# Mutations in an antibody Fv modelled against a DUF2218 protein

The antibody covered a largely helical surface of a DUF2218 domain-containing protein from Hyphomicrobiales, together with adjoining loops and a little of the N-terminal strand. Aromatic and aliphatic side chains lay among charged ones across this patch.

Target sequence: MIKARTTVATPAASKYLQQLCKHFAHKAPATFDTKQGRVEFPFGLCELEARDNELAISCDSPDDLSMSKMQGVVGGHLERFAWREKLQVRWDQVHWDSGSDA

Starting Fv: VH: QVQLQQSGAELARPGASVKLSCKASGYTSTDSFTSWVKQRTGQGLEWIGENLAEFDYTYHNEKFRGKATLTADKSSSTAYVQLSSLTSEDSAVYFCARIDLPSRLIYWGQGTLVTVSA VL: DVLMTQTPLSLPVSLGDQASISCRSSQSLLGSNGNNMLEWYLQKPGQSPKLLIYKGSKRASGVPDRFSGSGSGTDFTLKISRVEAEDLGVYYCFQVLNLPNTFGGGTKLEIK

Here is the predicted structure of the unmutated complex.
């Protein structure tokens, strides 16, 4: 499994978490409340945490291509929902979960 | 057996719009990224963008902003690219490709020729 | 945008020759797990592109073992150990690490 993270500075973290999760829940298994969210895409798992002044997003995917697509889908939707803040999502270096991918 | 069938050749006037289609048949996957690729006669391949209809996701290469618009109809398993304000520079073959993830199964359509002529 | 530069533009060969095609990217294509996000495609005249190599070195299903990919980071090579008539056409490298995804300019493999 490959892991990637992003932390986006925003005073509206809970709002965006809920918008993202509501949008994806119509199409994929998802659970969320005002502070935490989880979406199960076919190409990986996305977990979200709303903190006071930031939205933290952590993704797990089976390979590099699935992770690249995950980042596009999740990051693209966040940037679209947060257009007034002009947020730009930048992902931290992707981490390899050793021994899980032969 | 999965097949991508693209719509027929288009002959258009400058300034018009055309909408090209790419329909998947024999297909059971619901979660496929569809890409579009342009190739002018005797020239290389240009990546236009991608779409994931299931999740209302679209990415347009900035080079094609305002020129190409990607859409899809999940119920018919059909992806579209609309080309607007056509010029002779838009005369090309347009390919669609789909990739299923994480399985990495890739399928290509046969291409659609667009000719823009005064 | 990641620039992909292929050399040569044209590669005349005799059947049975070894062929070697180079692709250089303006940025590293190395993913986090050590895999290169680089693909090679063959487009035969009048046909759609066909995937040959992914992750820089992995052959796609049904691709003969005379095709091999090597390299890492910014420099990649596709080799054909014994060119057959069915191998003629245009070869493209393609990066899938960054949006927009980008193709190389192509290398035409043709008969001398």
């Amino acid at each position: 499994m490959i892991k990637a993270r992003t932390t986006v500075a925003t005073p509206a973290a809970s709002k965006y978490l809920q918008q993202l999760c509501k949008h994806f829940a119509h199409k994929a298994p998802a659970t969320f409340d005002t502070k935490q969210g989880r979406v199960e895409f076919p190409f990986g798992l996305c977990e979200l945490e709303a903190r006071d002044n930031e939205l933290a997003i952590s993704c797990d995917s089976p390979d590099d291509l699935s992770m690249s697509k995950m980042q596009g889908v999740v990051g693209g939707h966040l940037e679209r929902f947060a257009w007034r803040e002009k947020l730009q999502v930048r992902w931290d270096q992707v981490h390899w979960d050793s021994g899980s991918d032969a | 057996q999965v097949q991508l069938q693209q719509s027929g050749a288009e002959l258009a006037r400058p300034g018009a719009s055309v909408k090209l289609s790419c329909k998947a048949s024999g297909y059971t996957s619901t979660d496929s990224f569809t890409s579009w690729v342009k190739q002018r006669t005797g020239q290389g391949l240009e990546w236009i963008g991608e779409n994931l209809a299931e999740f209302d996701y679209t990415y347009h290469n900035e080079k094609f902003r305002g020129k190409a618009t990607l859409t899809a109809d999940k119920s018919s398993s059909t992806a579209y690219v609309q080309l607007s304000s056509l010029t002779s520079e838009d005369s090309a073959v347009y390919f669609c490709a789909r990739i299923d993830l994480p399985s990495r199964l890739i399928y290509w359509g046969q291409g659609t020729l667009v000719t823009v002529s005064a | 945008d990641v620039l992909m530069t292929q050399t040569p533009l044209s590669l005349p060969v005799s059947l049975g020759d070894q062929a070697s095609i180079s692709c250089r990217s303006s940025q590293s294509l190395l993913g986090s797990n050590g895999n290169n996000m680089l693909e090679w495609y063959l487009q035969k005249p009048g046909q759609s592109p066909k995937l040959l190599i992914y992750k820089g070195s992995k052959r796609a299903s049904g691709v003969p073992d005379r095709f091999s990919g090597s390299g890492s980071g910014t420099d990649f090579t596709l080799k054909i150990s014994r060119v057959e008539a069915e191998d003629l056409g245009v070869y493209y490298c393609f990066q899938v690490l960054n949006l927009p995804n980008t193709f190389g300019g192509g290398t035409k493999l043709e008969i001398k």

All structures, and the effect of every mutation, were inferred from computational predictions rather than measured. Residues were numbered sequentially along each chain, with VH and VL marking the antibody's heavy and light chains.

Initially, CDR-H2 lay against target His23, Lys27, His77 and their neighbours. VH Phe33 and Glu50 met target Lys69, CDR-H3 and CDR-L3 converged on target Leu65, and CDR-L1 reached target Ile2. Each candidate was built from and compared with the baseline, meaning the best design up to that point.

## 1. VL Ser32Arg

VL Ser32Arg ranked about level with the starting design and was not kept. The CDR-L1 serine had only grazed the target, whereas arginine packed against target Ile2, Met67 and Gln93 and made a backbone hydrogen bond to Asp64. These added contacts brought no evident advantage.

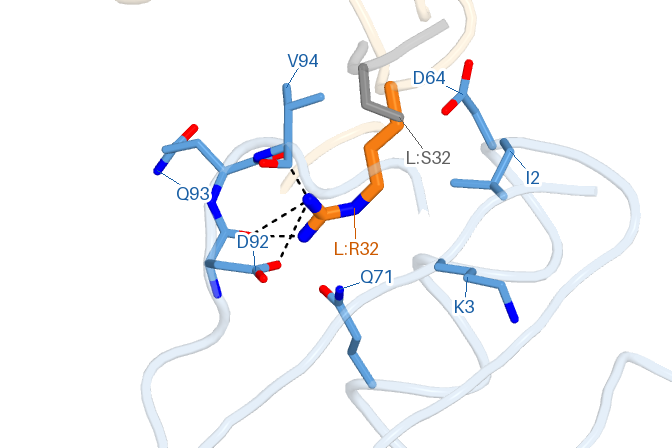
VL Ser32Arg, with the old side chain gray, the new one orange and target residues, including Ile2, Asp64 and Gln93, blue. The close-ups each come from a single predicted structure, whose polar contacts are dashed; the text counts only contacts that most of the models share.

## 2. VL Asn35Asp

With VL Asn35Asp in CDR-L1, predicted binding was essentially unchanged, and the baseline stood. Asparagine had brushed target Asp64, and aspartate put a second negative charge beside it, apparently at little cost.

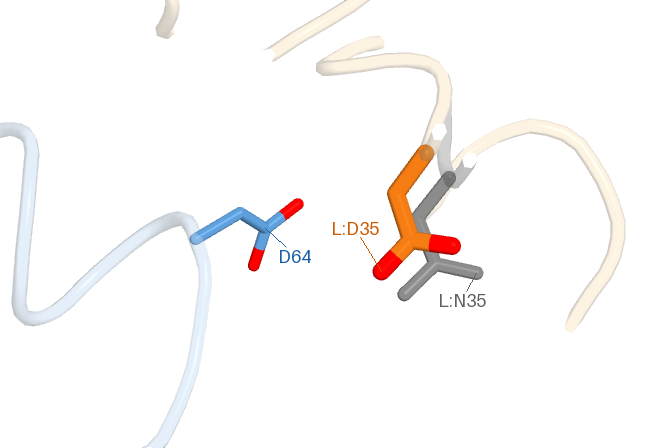
VL Asn35Asp beside target Asp64.

## 3. VH Arg104Lys

The CDR-H3 mutation VH Arg104Lys made no appreciable difference to the ranking and was set aside. Arginine's packing against target Leu65 gave way to a salt bridge between lysine and target Asp63. This exchange, along with contact shifts elsewhere, may have balanced out.

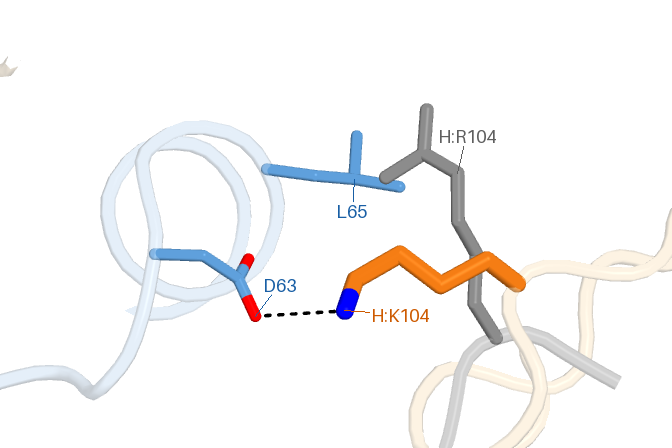
VH Arg104Lys with target Asp63 and Leu65.

## 4. VH Phe55Leu

VH Phe55Leu was predicted to bind worse and was discarded. The CDR-H2 phenylalanine had nestled among target Phe24, Lys27, Ala28, Phe41 and Pro42. Leucine preserved the backbone hydrogen bonds to target His23 and His77 and reached Phe43, but lost Phe24, Ala28 and Pro42. The smaller side chain probably filled this mostly hydrophobic pocket less completely.

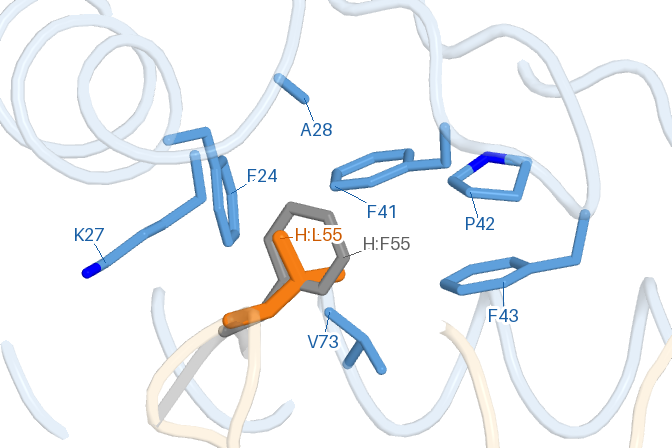
VH Phe55Leu among target Phe24, Lys27, Ala28, Phe41, Pro42 and Phe43.

## 5. VL Val96Pro

VL Val96Pro, in CDR-L3, ranked better and became the baseline. Both side chains rested on target Leu65. Elsewhere, VH Phe55 lost target Phe24, and VL Ser32 gained a backbone hydrogen bond to target Asp64, but both changes had also occurred in candidate 3 without benefit. The contacts thus left the gain unexplained, although proline may have stiffened the loop in a suitable shape.

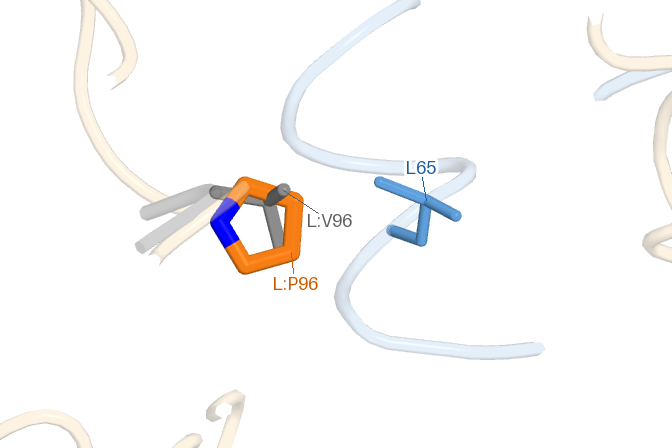
VL Val96Pro next to target Leu65.

## 6. VH Leu101Ile

VH Leu101Ile was predicted to stabilize the complex and was carried forward. At this CDR-H3 position, isoleucine retained leucine's contacts with target Leu65 and Lys69 and added Phe43 and Ser66. VL Ser32 also gained packing against target Val94. Because the two isomers are equal in size, branching nearer the backbone probably gave the closer fit.

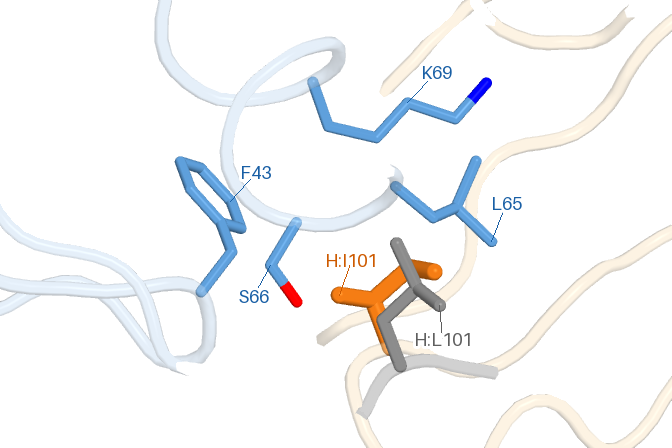
VH Leu101Ile with target Phe43, Leu65, Ser66 and Lys69.

## 7. VL Met37Leu

The candidate bearing VL Met37Leu ranked much like the baseline and did not replace it. The CDR-L1 methionine had spanned target Asp64 and Leu65, while leucine reached only Asp64, suggesting that this particular Leu65 contact was dispensable.

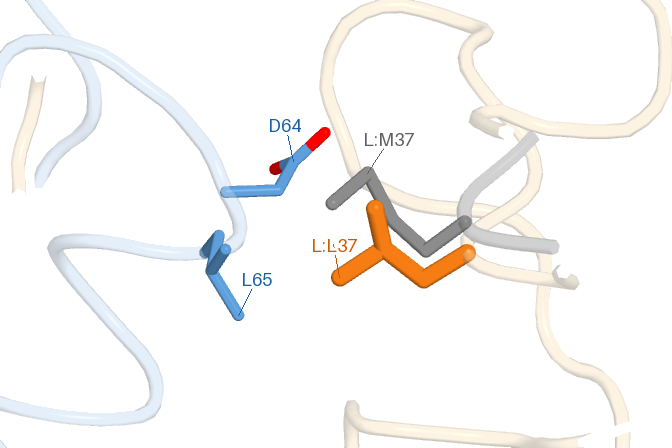
VL Met37Leu beside target Asp64 and Leu65.

## 8. VL Ser32Arg

On the updated baseline, VL Ser32Arg again left the ranking about the same and was not adopted. Arginine kept the backbone hydrogen bond to target Asp64 and lay against Ile2, but gave up serine's side-chain bond to Asp64 and its packing with Val94, apparently an even trade.

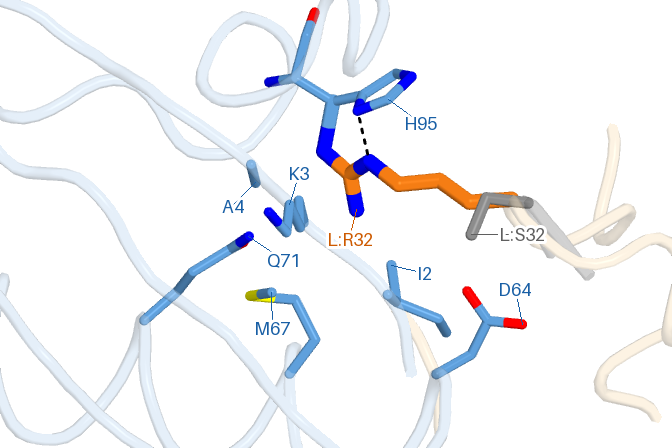
VL Ser32Arg near target Ile2, Ala4, Asp64 and Met67.

## 9. VL Met37Phe

VL Met37Phe was predicted to bind far worse and was rejected. Phenylalanine touched target Asp64 but not Leu65, and elsewhere the VH Phe55 bond to target His23 and the VL Ser32 contact with target Val94 disappeared. Leucine had lost Leu65 harmlessly, so the likelier cause was a bulky, rigid ring disturbing the surrounding fit.

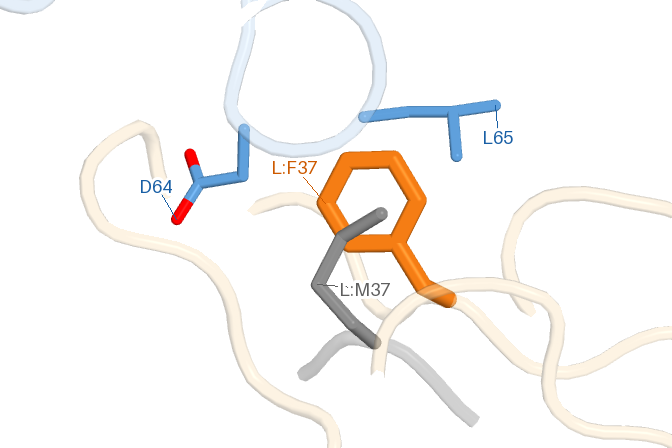
VL Met37Phe beside target Asp64 and Leu65.

## 10. VH Tyr57Ile

The CDR-H2 mutation VH Tyr57Ile ranked far worse, leaving the baseline in place. Tyrosine had lain across target Gly72, Val73 and His77, where the absence of a glycine side chain may suit a flat ring. The variant could not be placed on the target reliably, so its own contacts remained unknown.

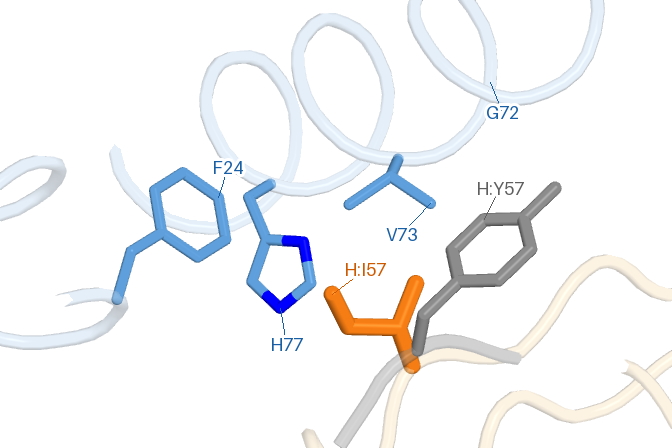
VH Tyr57Ile, overlaid on the baseline pose, with target Phe24, Gly72, Val73 and His77.

## 11. VH Ile101Leu, Pro102Arg and Arg104Phe; VL Ser32Arg

Combining VH Ile101Leu, Pro102Arg and Arg104Phe with VL Ser32Arg was predicted to destabilize the complex, and the set was dropped. In CDR-H3, VH Leu101 lacked the target Ser66 contact, VH Arg102 found no lasting partner, and VH Phe104 met target Asp63 instead of Leu65. VL Arg32 engaged target Ile2, Gln93 and His95 while still bonding to Asp64. Reversing candidate 6 plausibly contributed, but the individual effects could not be separated.

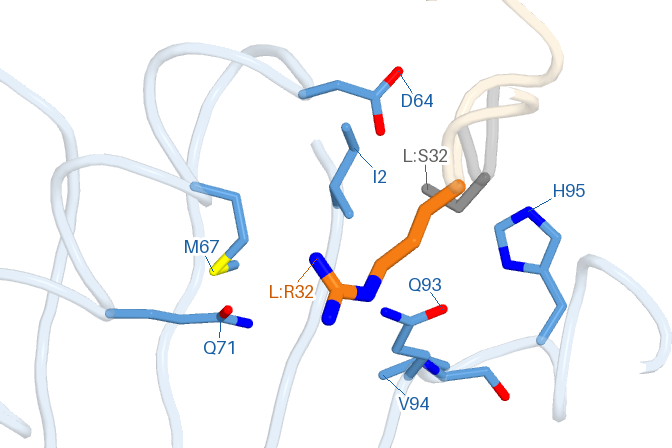
VL Ser32Arg with target Ile2, Asp64, Gln93 and His95.

## 12. VH Pro102Ser

Predicted binding scarcely moved with VH Pro102Ser, which was not retained. Proline had only skimmed target Pro42, Pro62, Asp63 and Ser66, and serine made no persistent contact, consistent with a peripheral position. Meanwhile, VH Arg104 gained a salt bridge to target Asp63, and VH Tyr57 lost target His77.

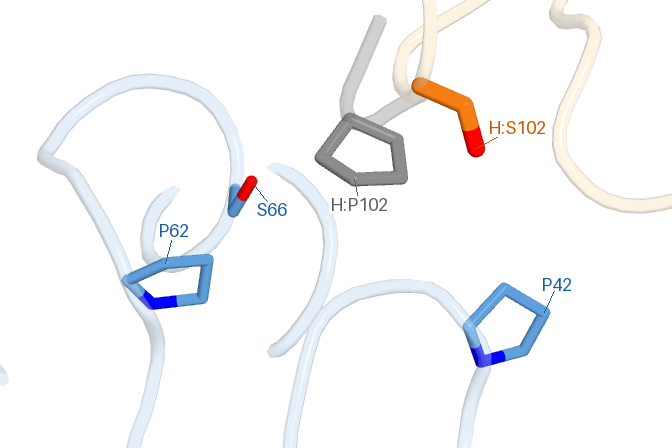
VH Pro102Ser near target Pro42, Pro62 and Ser66.

## 13. VH Asp31Tyr

VH Asp31Tyr, in CDR-H1, ranked on a par with the baseline and went no further. Tyrosine maintained the packing with target Pro42 and added a hydrogen bond to the Lys27 backbone. Any benefit may have been offset as VH Phe55 lost target Pro42 and VH Asp56 lost its backbone bond to target His77.

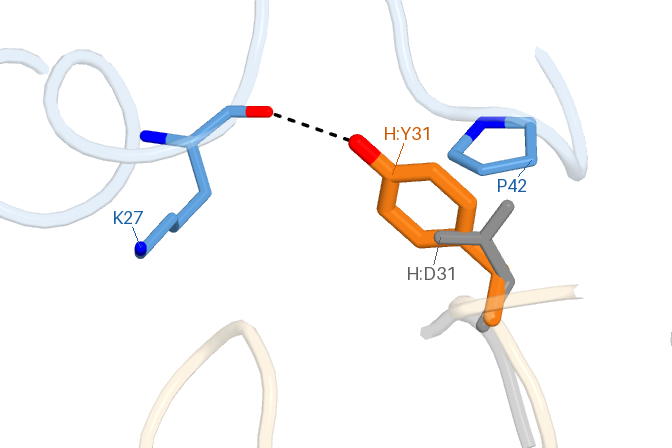
VH Asp31Tyr with target Lys27 and Pro42.

## 14. VH Glu54His; VL Ser32Arg, Asn33Gly and Asn35Asp

Together, VH Glu54His and VL Ser32Arg, Asn33Gly and Asn35Asp were predicted to bind better, and all four entered the baseline. In CDR-H2, histidine packed against target Lys27 and hydrogen-bonded to its backbone, where glutamate had made only marginal contact. In CDR-L1, VL Arg32 now lay along target Ile2, Ala4 and Val94, forming a salt bridge with Asp92 and a hydrogen bond to its backbone.

VL Gly33 gave up asparagine's packing with target Ile2 and Trp96, but the backbone from VL Arg32 through Asp35 now hydrogen-bonded to target Asp64, despite the like charge of VL Asp35. Glycine's flexibility may have let the loop curl around that acidic residue. The VL arginine and aspartate had each been neutral alone, and the other mutations were never isolated, so the credit belonged to the combination.

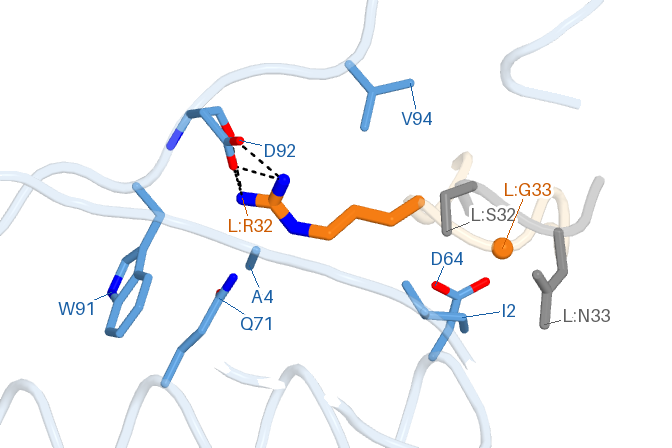
VL Ser32Arg and Asn33Gly with target Ile2, Ala4, Asp64, Asp92 and Val94.

## 15. VH Phe33Pro

VH Phe33Pro was predicted to destabilize the complex greatly and was discarded. The CDR-H1 ring had bridged target Phe43, Lys69 and Val73, whereas proline hardly reached Lys69. The antibody shifted on the target, and VH Phe55 and Asp56 lost their contacts with target His23. Lost hydrophobic packing, an altered loop backbone or both may have been responsible.

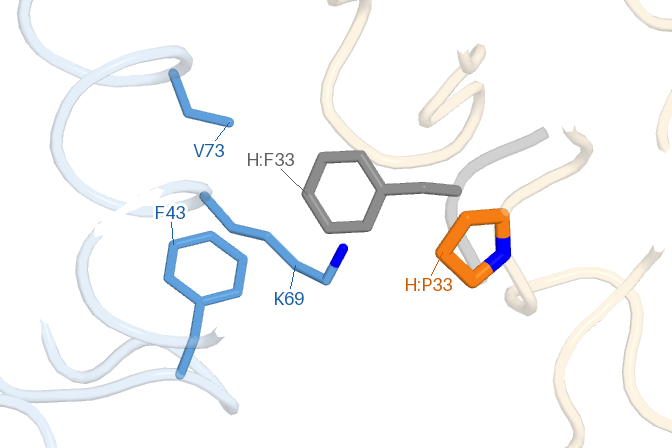
VH Phe33Pro facing target Phe43, Lys69 and Val73.

## 16. VH Asp56Asn and Ile101Leu; VL Leu30Ile and Asn101His

A candidate carrying VH Asp56Asn and Ile101Leu with VL Leu30Ile and Asn101His ranked worse and was not kept. VH Asn56 preserved the backbone bonds to target His77 and Arg80 but lost packing with His23, and VH Leu101 lost target Phe43 and Ser66. Both VL positions had little or no target contact before or after. The VH mutations therefore seemed the likelier cause, in keeping with candidate 6.

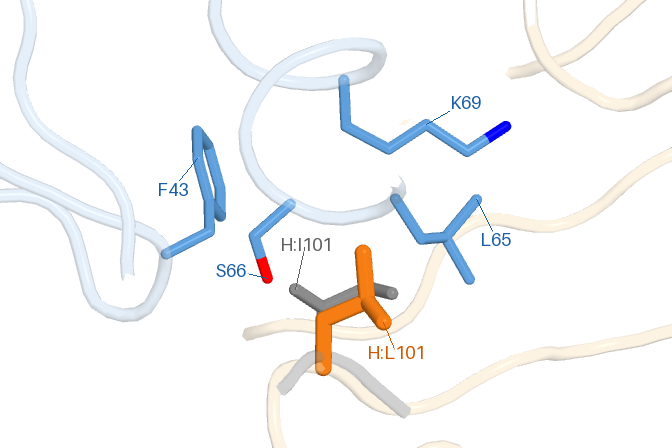
VH Ile101Leu with target Phe43, Leu65, Ser66 and Lys69.

## 17. VH Glu50Met and Phe55Ile; VL Gly31Asp and Asp35Tyr

Far worse binding was predicted for VH Glu50Met and Phe55Ile with VL Gly31Asp and Asp35Tyr, so the baseline stood. No dependable pose emerged, leaving only the earlier contacts as clues. Methionine could not reproduce the VH Glu50 salt bridge to target Lys69, and isoleucine removed the ring that had lain among target Phe24, Phe41 and Pro42. Both VL mutations altered the loop around target Asp64. Any of these could have contributed.

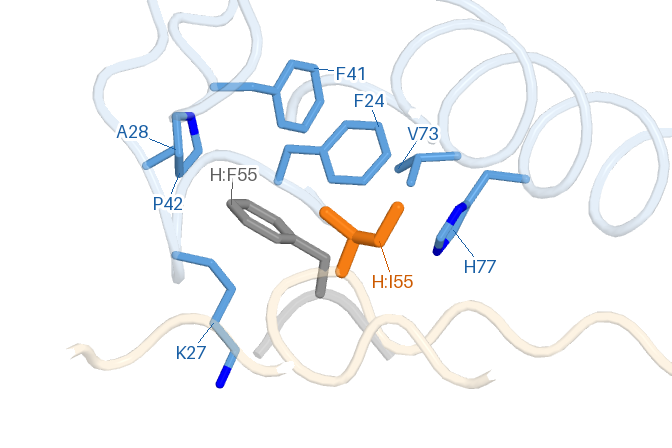
VH Phe55Ile, overlaid on the baseline pose, with target Phe24, Lys27, Ala28, Phe41 and Pro42.

## 18. VH Asp56Asn; VL Arg32Pro, Asp35Leu and Leu99Val

VH Asp56Asn with VL Arg32Pro, Asp35Leu and Leu99Val ranked far worse and was rejected. VL Pro32, which has no backbone NH to donate, merely rested against target Asp64 and lost arginine's links to Ile2, Ala4, Asp92 and Val94. VL Leu35 only brushed target Asp64, and neither VH Asn56 nor the already peripheral VL position 99 held a stable contact. The antibody moved, gaining bonds from VH Tyr57 and Tyr59 to the target backbone but losing those from VH Phe55 to target His23 and His77. Disruption of CDR-L1 was a plausible cause, though not an isolated one.

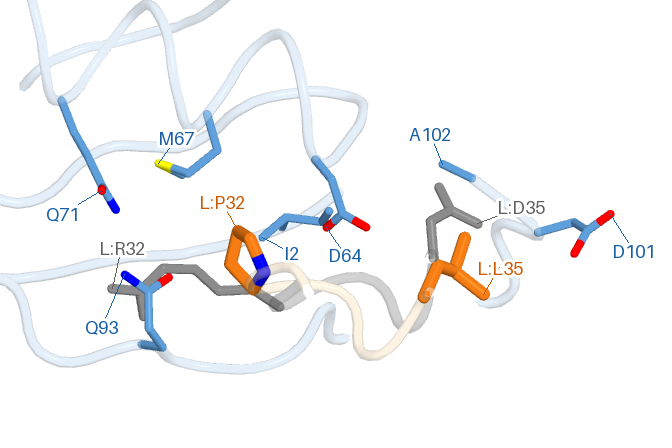
VL Arg32Pro and Asp35Leu near target Ile2, Asp64, Met67 and Gln71.

## The final design and the target's preferences

Candidate 14 was the best design overall, ranking far better than the start with a confidently predicted interface. It carried VH Glu54His and Leu101Ile, and VL Ser32Arg, Asn33Gly, Asn35Asp and Val96Pro.

Final Fv: VH: QVQLQQSGAELARPGASVKLSCKASGYTSTDSFTSWVKQRTGQGLEWIGENLAHFDYTYHNEKFRGKATLTADKSSSTAYVQLSSLTSEDSAVYFCARIDIPSRLIYWGQGTLVTVSA VL: DVLMTQTPLSLPVSLGDQASISCRSSQSLLGRGGDNMLEWYLQKPGQSPKLLIYKGSKRASGVPDRFSGSGSGTDFTLKISRVEAEDLGVYYCFQPLNLPNTFGGGTKLEIK

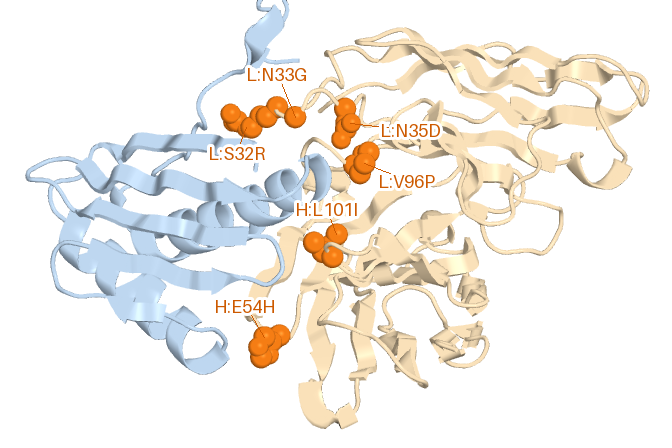
The whole final complex, with the target pale blue, the antibody pale orange and side chains that differ from the start as orange spheres.

The predictions favored aromatic side chains at the heart of the interface: VH Phe33 against target Phe43, Lys69 and Val73, VH Phe55 in the pocket around target Phe24 and Phe41, and VH Tyr57 over target Gly72. Around target Leu65, they preferred isoleucine to leucine at VH 101 and proline to valine at VL 96. Acidic VH Glu50 paired with target Lys69, although its contribution was never tested alone.

They also favored, as a set, a CDR-L1 with VL Arg32, Gly33 and Asp35 that offered its backbone to target Asp64 and a positive charge to target Asp92, along with VH His54 at target Lys27. The single mutations tried at VH 31, 102 and 104 mattered little. The changes to avoid, on these predictions, were non-aromatic replacements for the central rings, a bulky ring in place of methionine or leucine at VL 37 and, less certainly, mutations such as proline at VL 32 that removed backbone hydrogen bonds to target Asp64.